Nanobody mutations against a Vibrio XRE family transcriptional regulator

Target, an XRE family transcriptional regulator from Vibrio (possibly one domain of it): MTDKKKPAETLSVYLDKWGVKITEVVEVSGRTRSTVDEWWRRQDLAMLDMAVSAIIFNTAVTQKAKNFAIRRKLGA

Starting nanobody, numbered sequentially along the chain: QVQLVESGGGLVQAGGSLRLSCAASGSISNYIGMGWYRQAPGKQRELVAAILISGFTIYADSVKGRFTISRDNAKNTVYLQMNSLKPGDTAVYYCNLGLKEGGRRQNYWGQGTQVTVSS

Predicted structure:
Amino acid sequence: MTDKKKPAETLSVYLDKWGVKITEVVEVSGRTRSTVDEWWRRQDLAMLDMAVSAIIFNTAVTQKAKNFAIRRKLGA
Amino acid sequence: QVQLVESGGGLVQAGGSLRLSCAASGSISNYIGMGWYRQAPGKQRELVAAILISGFTIYADSVKGRFTISRDNAKNTVYLQMNSLKPGDTAVYYCNLGLKEGGRRQNYWGQGTQVTVSS
């Protein structure tokens, strides 16, 4: 499982493919920038893609990227 | 320019199923995702389901377990399989296509297809 083509790609570049800025991910998720950077570092694409979906389709921006409960608060 | 063509709407009895299709044509390089919205009379348009080009999907809580969104990359077509339909699912269903153009997100809408669920 090592097929991470991450070396040539930064979080900003990844999000730009979606037309999304890091600040939008921070805002919609309600997390710190550091936490969002950690998602990228760990390649937690599920967390990032949920935020991206909310931004592109405007579904959770209003209500609740918190239901983005996927964060499941594993760190709880 | 992008054109979206929805099909598959109609009248169905409660408990029945329908499959909506949305085919996108035109220049769709930089496609980022597609989704289905619905709007019932007197209500605001709401997202039903969406699928990113990565395959990631999201659903409204009211349809989870009953509706499935899927995509045929070869045809630039998205489908919405709607099972166990209820009268409350009655609405005009709109396809939406997300693109990145000139560094900006753009969303395109279809004309809508009516779904009517009789009790």
């Amino acid at each position: 499982m090592t097929d991470k083509k991450k070396p040539a790609e930064t979080l900003s570049v990844y999000l730009d493919k979606w037309g999304v800025k890091i600040t939008e991910v921070v805002e919609v998720s309600g997390r710190t920038r550091s936490t969002v950077d950690e998602w990228w570092r760990r390649q937690d694409l599920a967390m990032l893609d949920m935020a991206v979906s909310a931004i592109i389709f405007n579904t959770a921006v209003t209500q609740k990227a918190k239901n983005f409960a996927i964060r499941r608060k594993l760190g709880a | 320019q992008v054109q979206l063509v929805e099909s598959g709407g109609g009248l169905v009895q409660a408990g029945g199923s329908l499959r909506l299709s949305c085919a996108a044509s035109g220049s769709i390089s930089n496609y980022i995702g597609m989704g289905w919205y619905r709007q019932a009379p007197g209500k605001q348009r709401e997202l039903v389901a969406a699928i990113l080009i990565s395959g990631f999907t999201i659903y409204a809580d009211s349809v989870k377990g009953r509706f499935t969104i899927s995509r045929d990359n070869a045809k630039n077509t998205v489908y919405l399989q709607m099972n166990s339909l209820k009268p409350g699912d009655t609405a005009v269903y709109y396809c939406n296509l997300g693109l990145k153009e000139g560094g900006r997100r753009q969303n395109y809408w279809g004309q809508g297809t009516q779904v009517t669920v009789s009790s």

All structures and effects described here are computed predictions, and real binding may differ.

1. What does S54R, in the binder's CDR2, do to predicted binding? Result: The mutant ranks lower and is set aside. Serine rests against target W18, whereas the arginine mutant cannot be placed reliably on the target, so there are no new contacts to explain the loss.

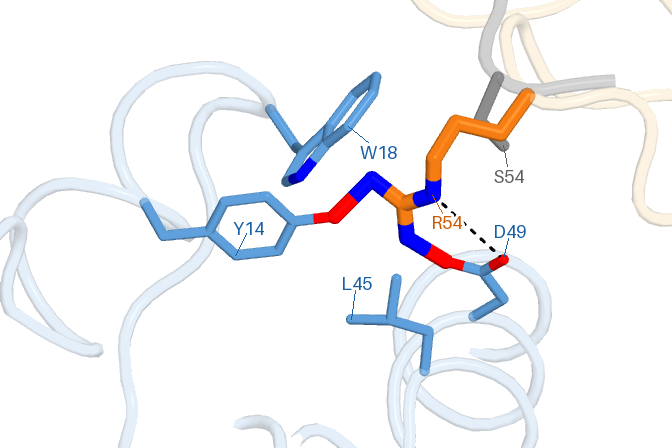
S54R near target W18, L45 and D49, with the old side chain gray, the new one orange and target residues blue. Here and below, any dashes link polar atoms that lie close in one sampled model; the description keeps to bonds found in a majority of the models.

2. How does I32L in CDR1 compare with the starting sequence? Result: Predicted affinity increases, and the mutant becomes the parent sequence. Both side chains contact target W18 and I56. With the partners unchanged, leucine's different branching may simply fit this hydrophobic surface better.

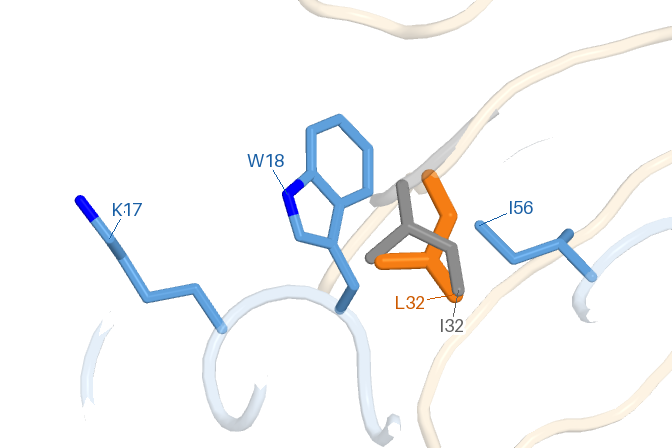
I32L beside target K17, W18 and I56.

3. What follows from G35L, also in CDR1? Result: There is a large predicted loss. Glycine only grazes target F57, and the mutant has no dependable binding pose. The absence of a side chain here probably leaves room that the target's aromatic ring needs.

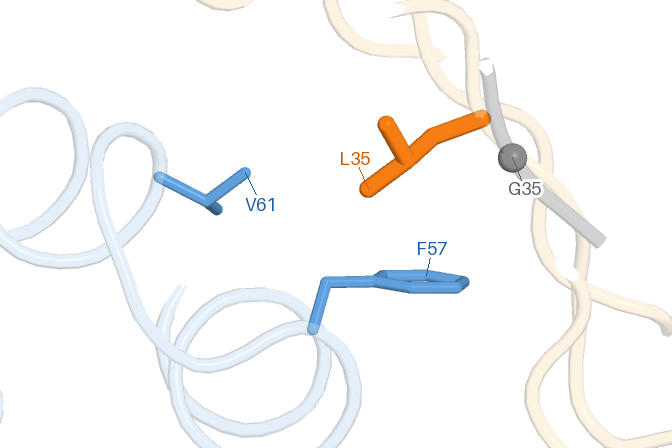
G35L with target F57 and V61.

4. How does S54R fare in the parent sequence carrying L32? Result: It is predicted to be neutral and is not kept. Arginine retains serine's contact with target W18, reaches L45 and D49, and forms a salt bridge with D49. Binder L52 also gains target S53. The extra contacts bring no clear benefit, perhaps because ordering and desolvating a long charged side chain has a cost.

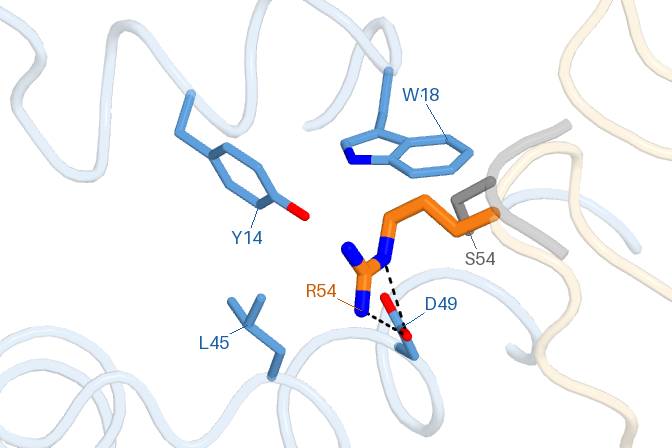
S54R among target Y14, W18, L45 and D49.

5. What is the effect of K100D in CDR3? Result: The mutation is predicted to be strongly deleterious. Lysine forms a salt bridge with target D16, hydrogen bonds to its backbone and lies against G19. The mutant's placement is uncertain, but aspartate cannot supply either polar interaction and would probably repel D16.

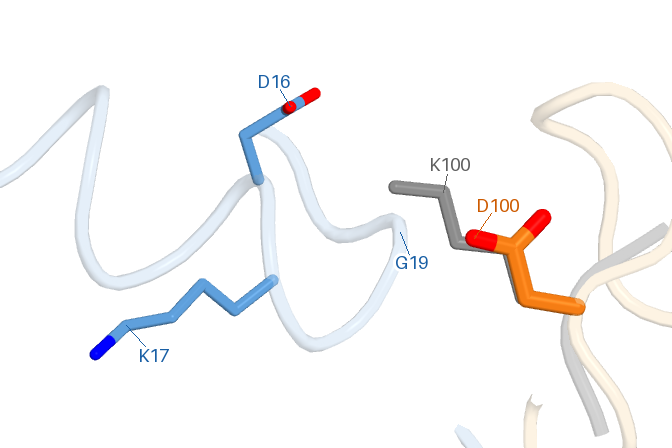
K100D near target D16, K17 and G19, with the mutant superimposed on the parent's pose.

6. How do L32M in CDR1, F56I in CDR2 and R105V in CDR3 perform together? Result: The mutant ranks far lower, with no reliable pose. In the parent sequence, L32 contacts target W18 and I56, and F56 covers target D49 and M50. R105 pairs with target E24, hydrogen bonds to the G19 backbone and touches G19 and I56. Valine cannot reproduce those polar links, although the loss cannot be assigned to one mutation.

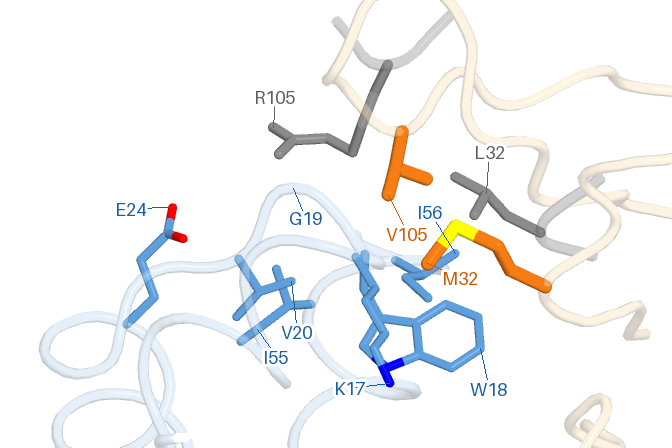
R105V and L32M with target W18, G19, E24 and I56.

7. What happens with N96W in CDR3? Result: Predicted affinity decreases sharply. Asparagine just brushes target F57, while tryptophan presses against both I56 and F57, and the pose shifts. Binder L52 gains target S53 and F57, and binder F56 gains S53. However, binder L32, L52 and I58 lose target I56, D49 and M50, respectively. The bulky ring appears to push the rest of the interface out of position.

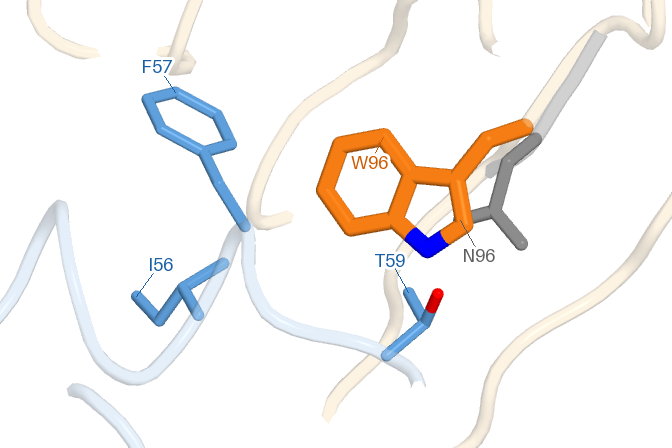
N96W near target I56, F57 and T59, with the parent superimposed on the mutant's pose.

8. Where does N107Q, in CDR3, rank? Result: It ranks lower than the parent sequence. Both amides hydrogen bond to the backbone of target I56, so the contacts do not explain the difference. Glutamine's extra methylene may make the same bond less comfortable to form.

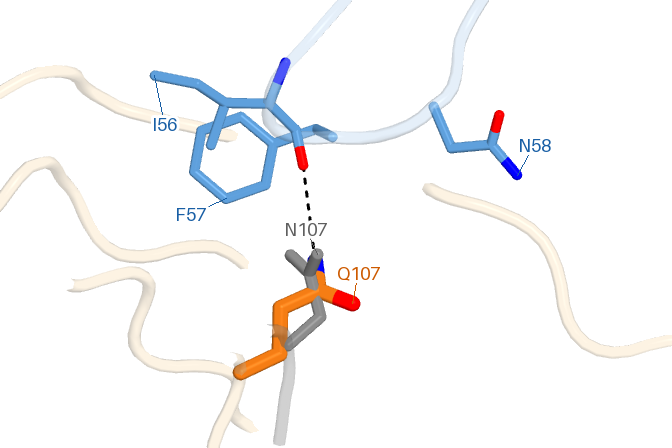
N107Q with target I56, F57 and N58.

9. What does I58L in CDR2 do? Result: The ranking is about unchanged, and the parent sequence stays. Isoleucine contacts target M50 and S53, whereas leucine only skims S53, which binder F56 now also touches. Hydrophobic contact from position 58 to M50 seems dispensable.

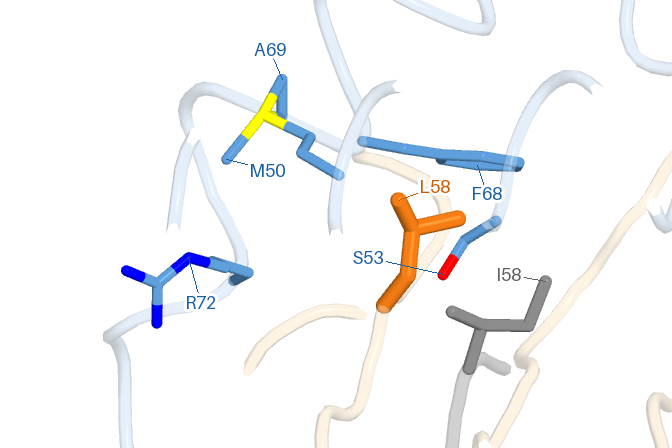
I58L near target M50 and S53.

10. How does I58N compare at the same position? Result: It gives a predicted gain and becomes the parent sequence. Asparagine trades isoleucine's contacts with target M50 and S53 for a hydrogen bond to S53. Binder L52 gains target V52 and S53, and binder S54 hydrogen bonds to D49. An amide plausibly suits the serine hydroxyl better than either hydrocarbon side chain, and may let CDR2 settle against the helix.

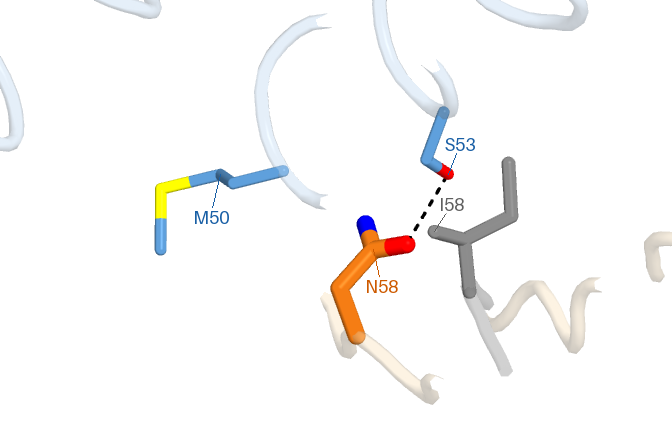
I58N beside target M50 and S53.

11. What is the outcome of I53S in the binder's CDR2? Result: The mutation is predicted to be neutral and is not adopted. Isoleucine rests on target W18, while the smaller serine hardly reaches it. That contact apparently adds little, perhaps because binder L32, L52 and S54 already surround the ring.

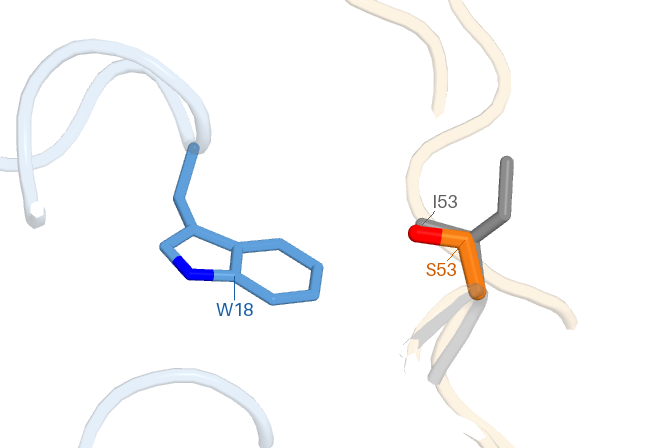
I53S next to target W18.

12. How does N96T in CDR3 fare? Result: The mutant is a poorer predicted binder. Threonine makes fuller contact with target F57 than asparagine does, but binder L47 loses F57 and binder L52 loses target V52. As with tryptophan, closer contact from position 96 seems to come at the expense of contacts elsewhere.

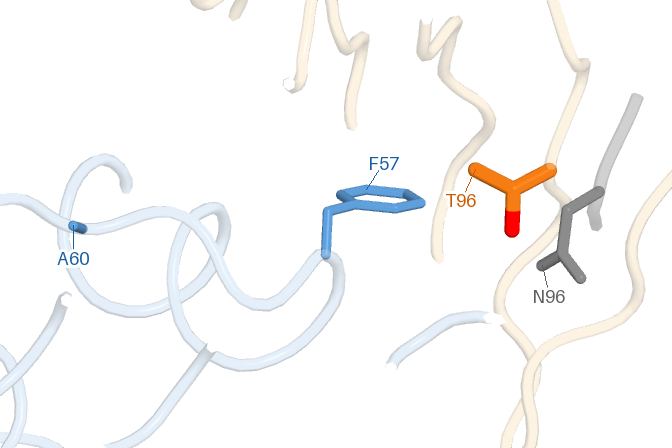
N96T with target F57 and A60.

13. What does L32F in CDR1 do to predicted affinity? Result: It decreases greatly. Phenylalanine touches the same target residues as leucine, W18 and I56, while binder L52 loses target V52. That small change hardly explains so large a drop, but the rigid ring may be too bulky for a site where even isoleucine and leucine rank differently.

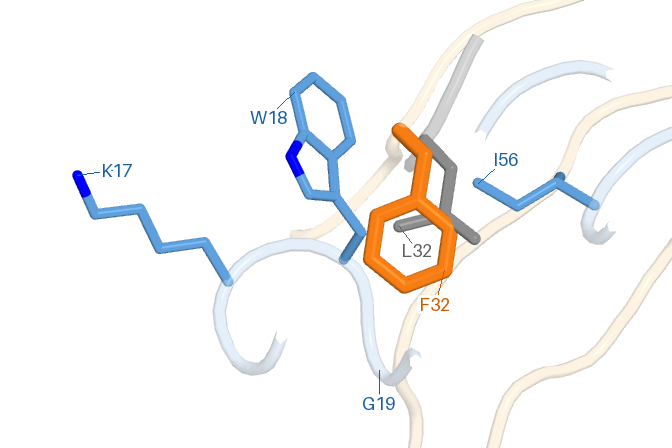
L32F near target K17, W18, G19 and I56.

14. What follows from F56M in CDR2? Result: This is a predicted loss. Phenylalanine spans target D49, M50 and S53, but methionine keeps only D49, and binder L52 again loses target V52. A broad, flat ring probably covers this helical face better than a narrow, flexible chain.

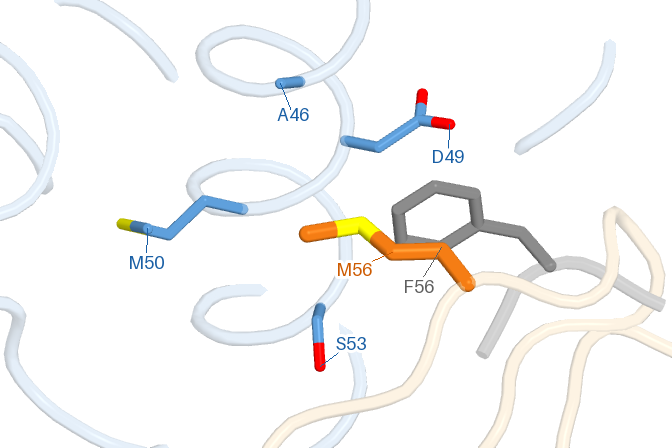
F56M with target A46, D49, M50 and S53.

15. How does a mutant with I53P in CDR2 and K100D and R105K in CDR3 rank? Result: It ranks far lower. Proline keeps isoleucine's contact with target W18. D100 loses lysine's hydrogen bond to the target D16 backbone and its contact with G19, and only grazes D16. K105 lacks arginine's salt bridge to target E24 and hydrogen bond to G19, merely brushing W18, G19, I55 and I56. Binder N96 gains target F57, while L52 loses V52. K100D was strongly deleterious alone in an earlier parent sequence, so it may suffice here, leaving the cost of the other two unknown.

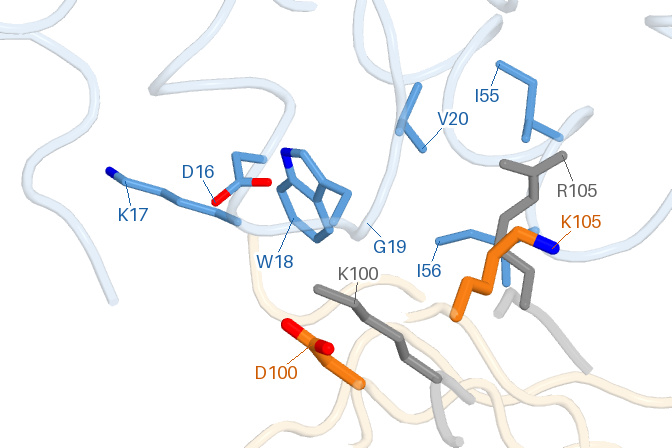
R105K and K100D near target D16, W18, G19 and I56.

16. What is the effect of L52K in CDR2? Result: The mutant is a much poorer predicted binder and has no trustworthy pose. Leucine nestles among target W18, D49, V52 and S53. Although D49 is acidic, lysine would probably have to bury its charge in largely nonpolar surroundings.

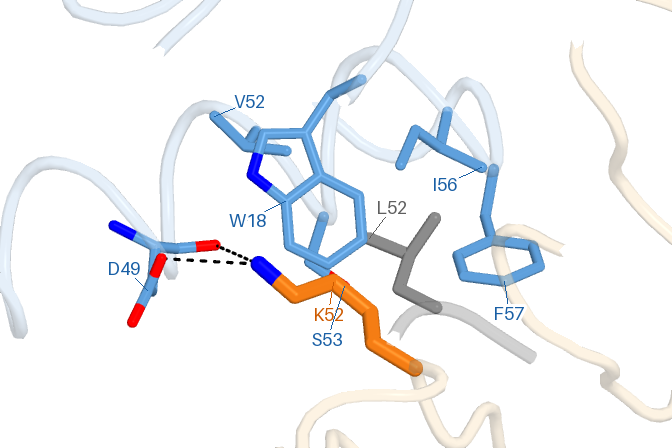
L52K among target W18, D49, V52, S53, I56 and F57.

17. What do I53S, S54R and T57A, all in the binder's CDR2, do together? Result: The combination is predicted to be beneficial and becomes the parent sequence. Binder S53 retains only slight contact with target W18. R54 keeps W18, adds L45 and replaces serine's hydrogen bond to D49 with a salt bridge. Neither threonine nor alanine at 57 touches the target consistently, and binder F56 loses target S53. I53S and S54R never helped singly, and T57A was not tried alone, so the gain belongs to the set in this background.

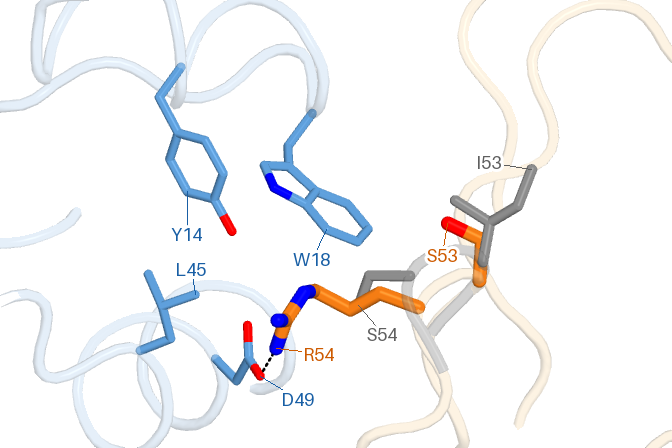
S54R and I53S with target Y14, W18, L45 and D49.

18. How do A57E in CDR2 and K100P and Q106V in CDR3 perform as a set? Result: They give a large predicted loss, and the complex cannot be modelled with confidence. Binder A57 and Q106 have no stable target contacts to lose, whereas K100 forms a salt bridge and hydrogen bond with target D16 and touches G19. Proline removes that charge and constrains the loop, making K100P a likely but unproven cause.

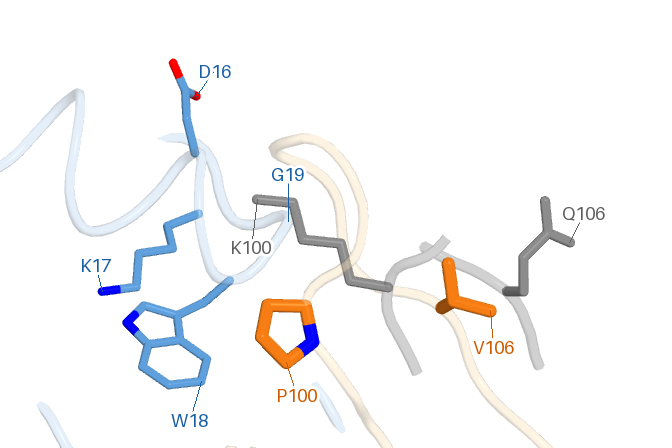
K100P and Q106V near target D16, K17, W18 and G19.

19. What happens with L52R in CDR2 plus N96P and R105L in CDR3? Result: Predicted affinity decreases steeply, and no convincing pose emerges. Arginine puts a charge where leucine contacts target W18, D49, V52 and S53. Proline may distort the backbone where N96 skims target F57, and L105 cannot make arginine's polar links to target E24 and G19. Any of the three could contribute.

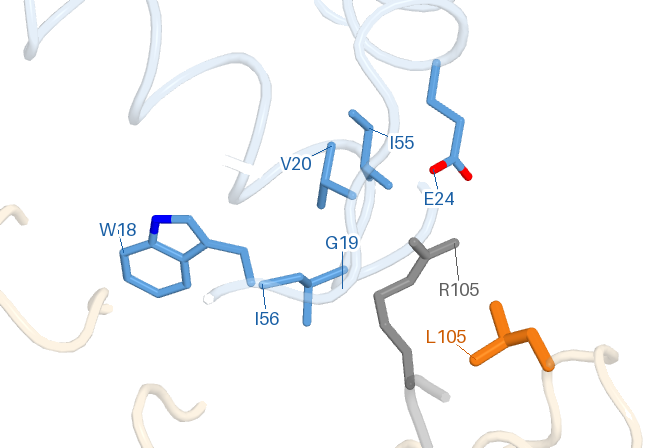
R105L near target G19, E24 and I56, with the mutant superimposed on the parent's pose.

The best design is mutant 17, carrying I32L, I53S, S54R, T57A and I58N. It ranks far higher than the starting nanobody, and its predicted interface is moderately confident.

Final sequence: QVQLVESGGGLVQAGGSLRLSCAASGSISNYLGMGWYRQAPGKQRELVAAILSRGFANYADSVKGRFTISRDNAKNTVYLQMNSLKPGDTAVYYCNLGLKEGGRRQNYWGQGTQVTVSS

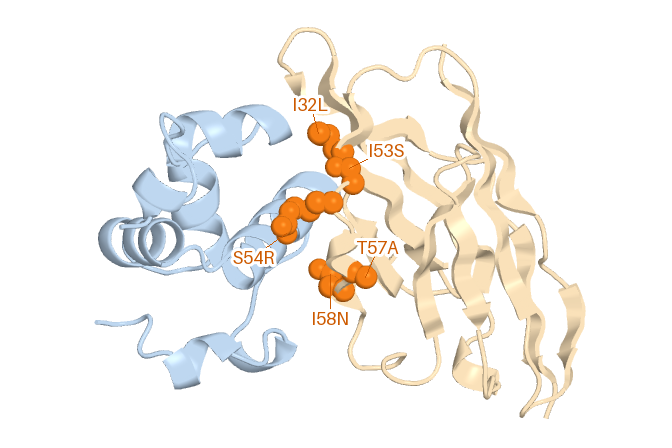
The final complex, with the target pale blue, the binder pale orange and side chains that differ from the start as orange spheres.

The predictions favor a close hydrophobic fit around target W18, I56 and F57. Leucine is the best residue tried at binder positions 32 and 52, and phenylalanine is preferred at 56, over target D49 and M50. Target F57 lies against framework residues Y37 and L47 and against A50 in CDR2, with Y37 also hydrogen bonding to its backbone. These three were never varied. Glycine at 35 and asparagine at 96 appear to leave F57 the room it needs.

Around this core, the predictions favor well-placed polar groups: binder K100 for target D16, R105 for E24 and the G19 backbone, N58 for target S53, and N107 for the I56 backbone. The evidence for R105 comes only from its contacts and from combined mutations, and R54, paired with target D49, is favored only in combination. The changes to avoid are added bulk at binder positions 32, 35 and 96, positive charge at 52, and loss of the lysine at 100.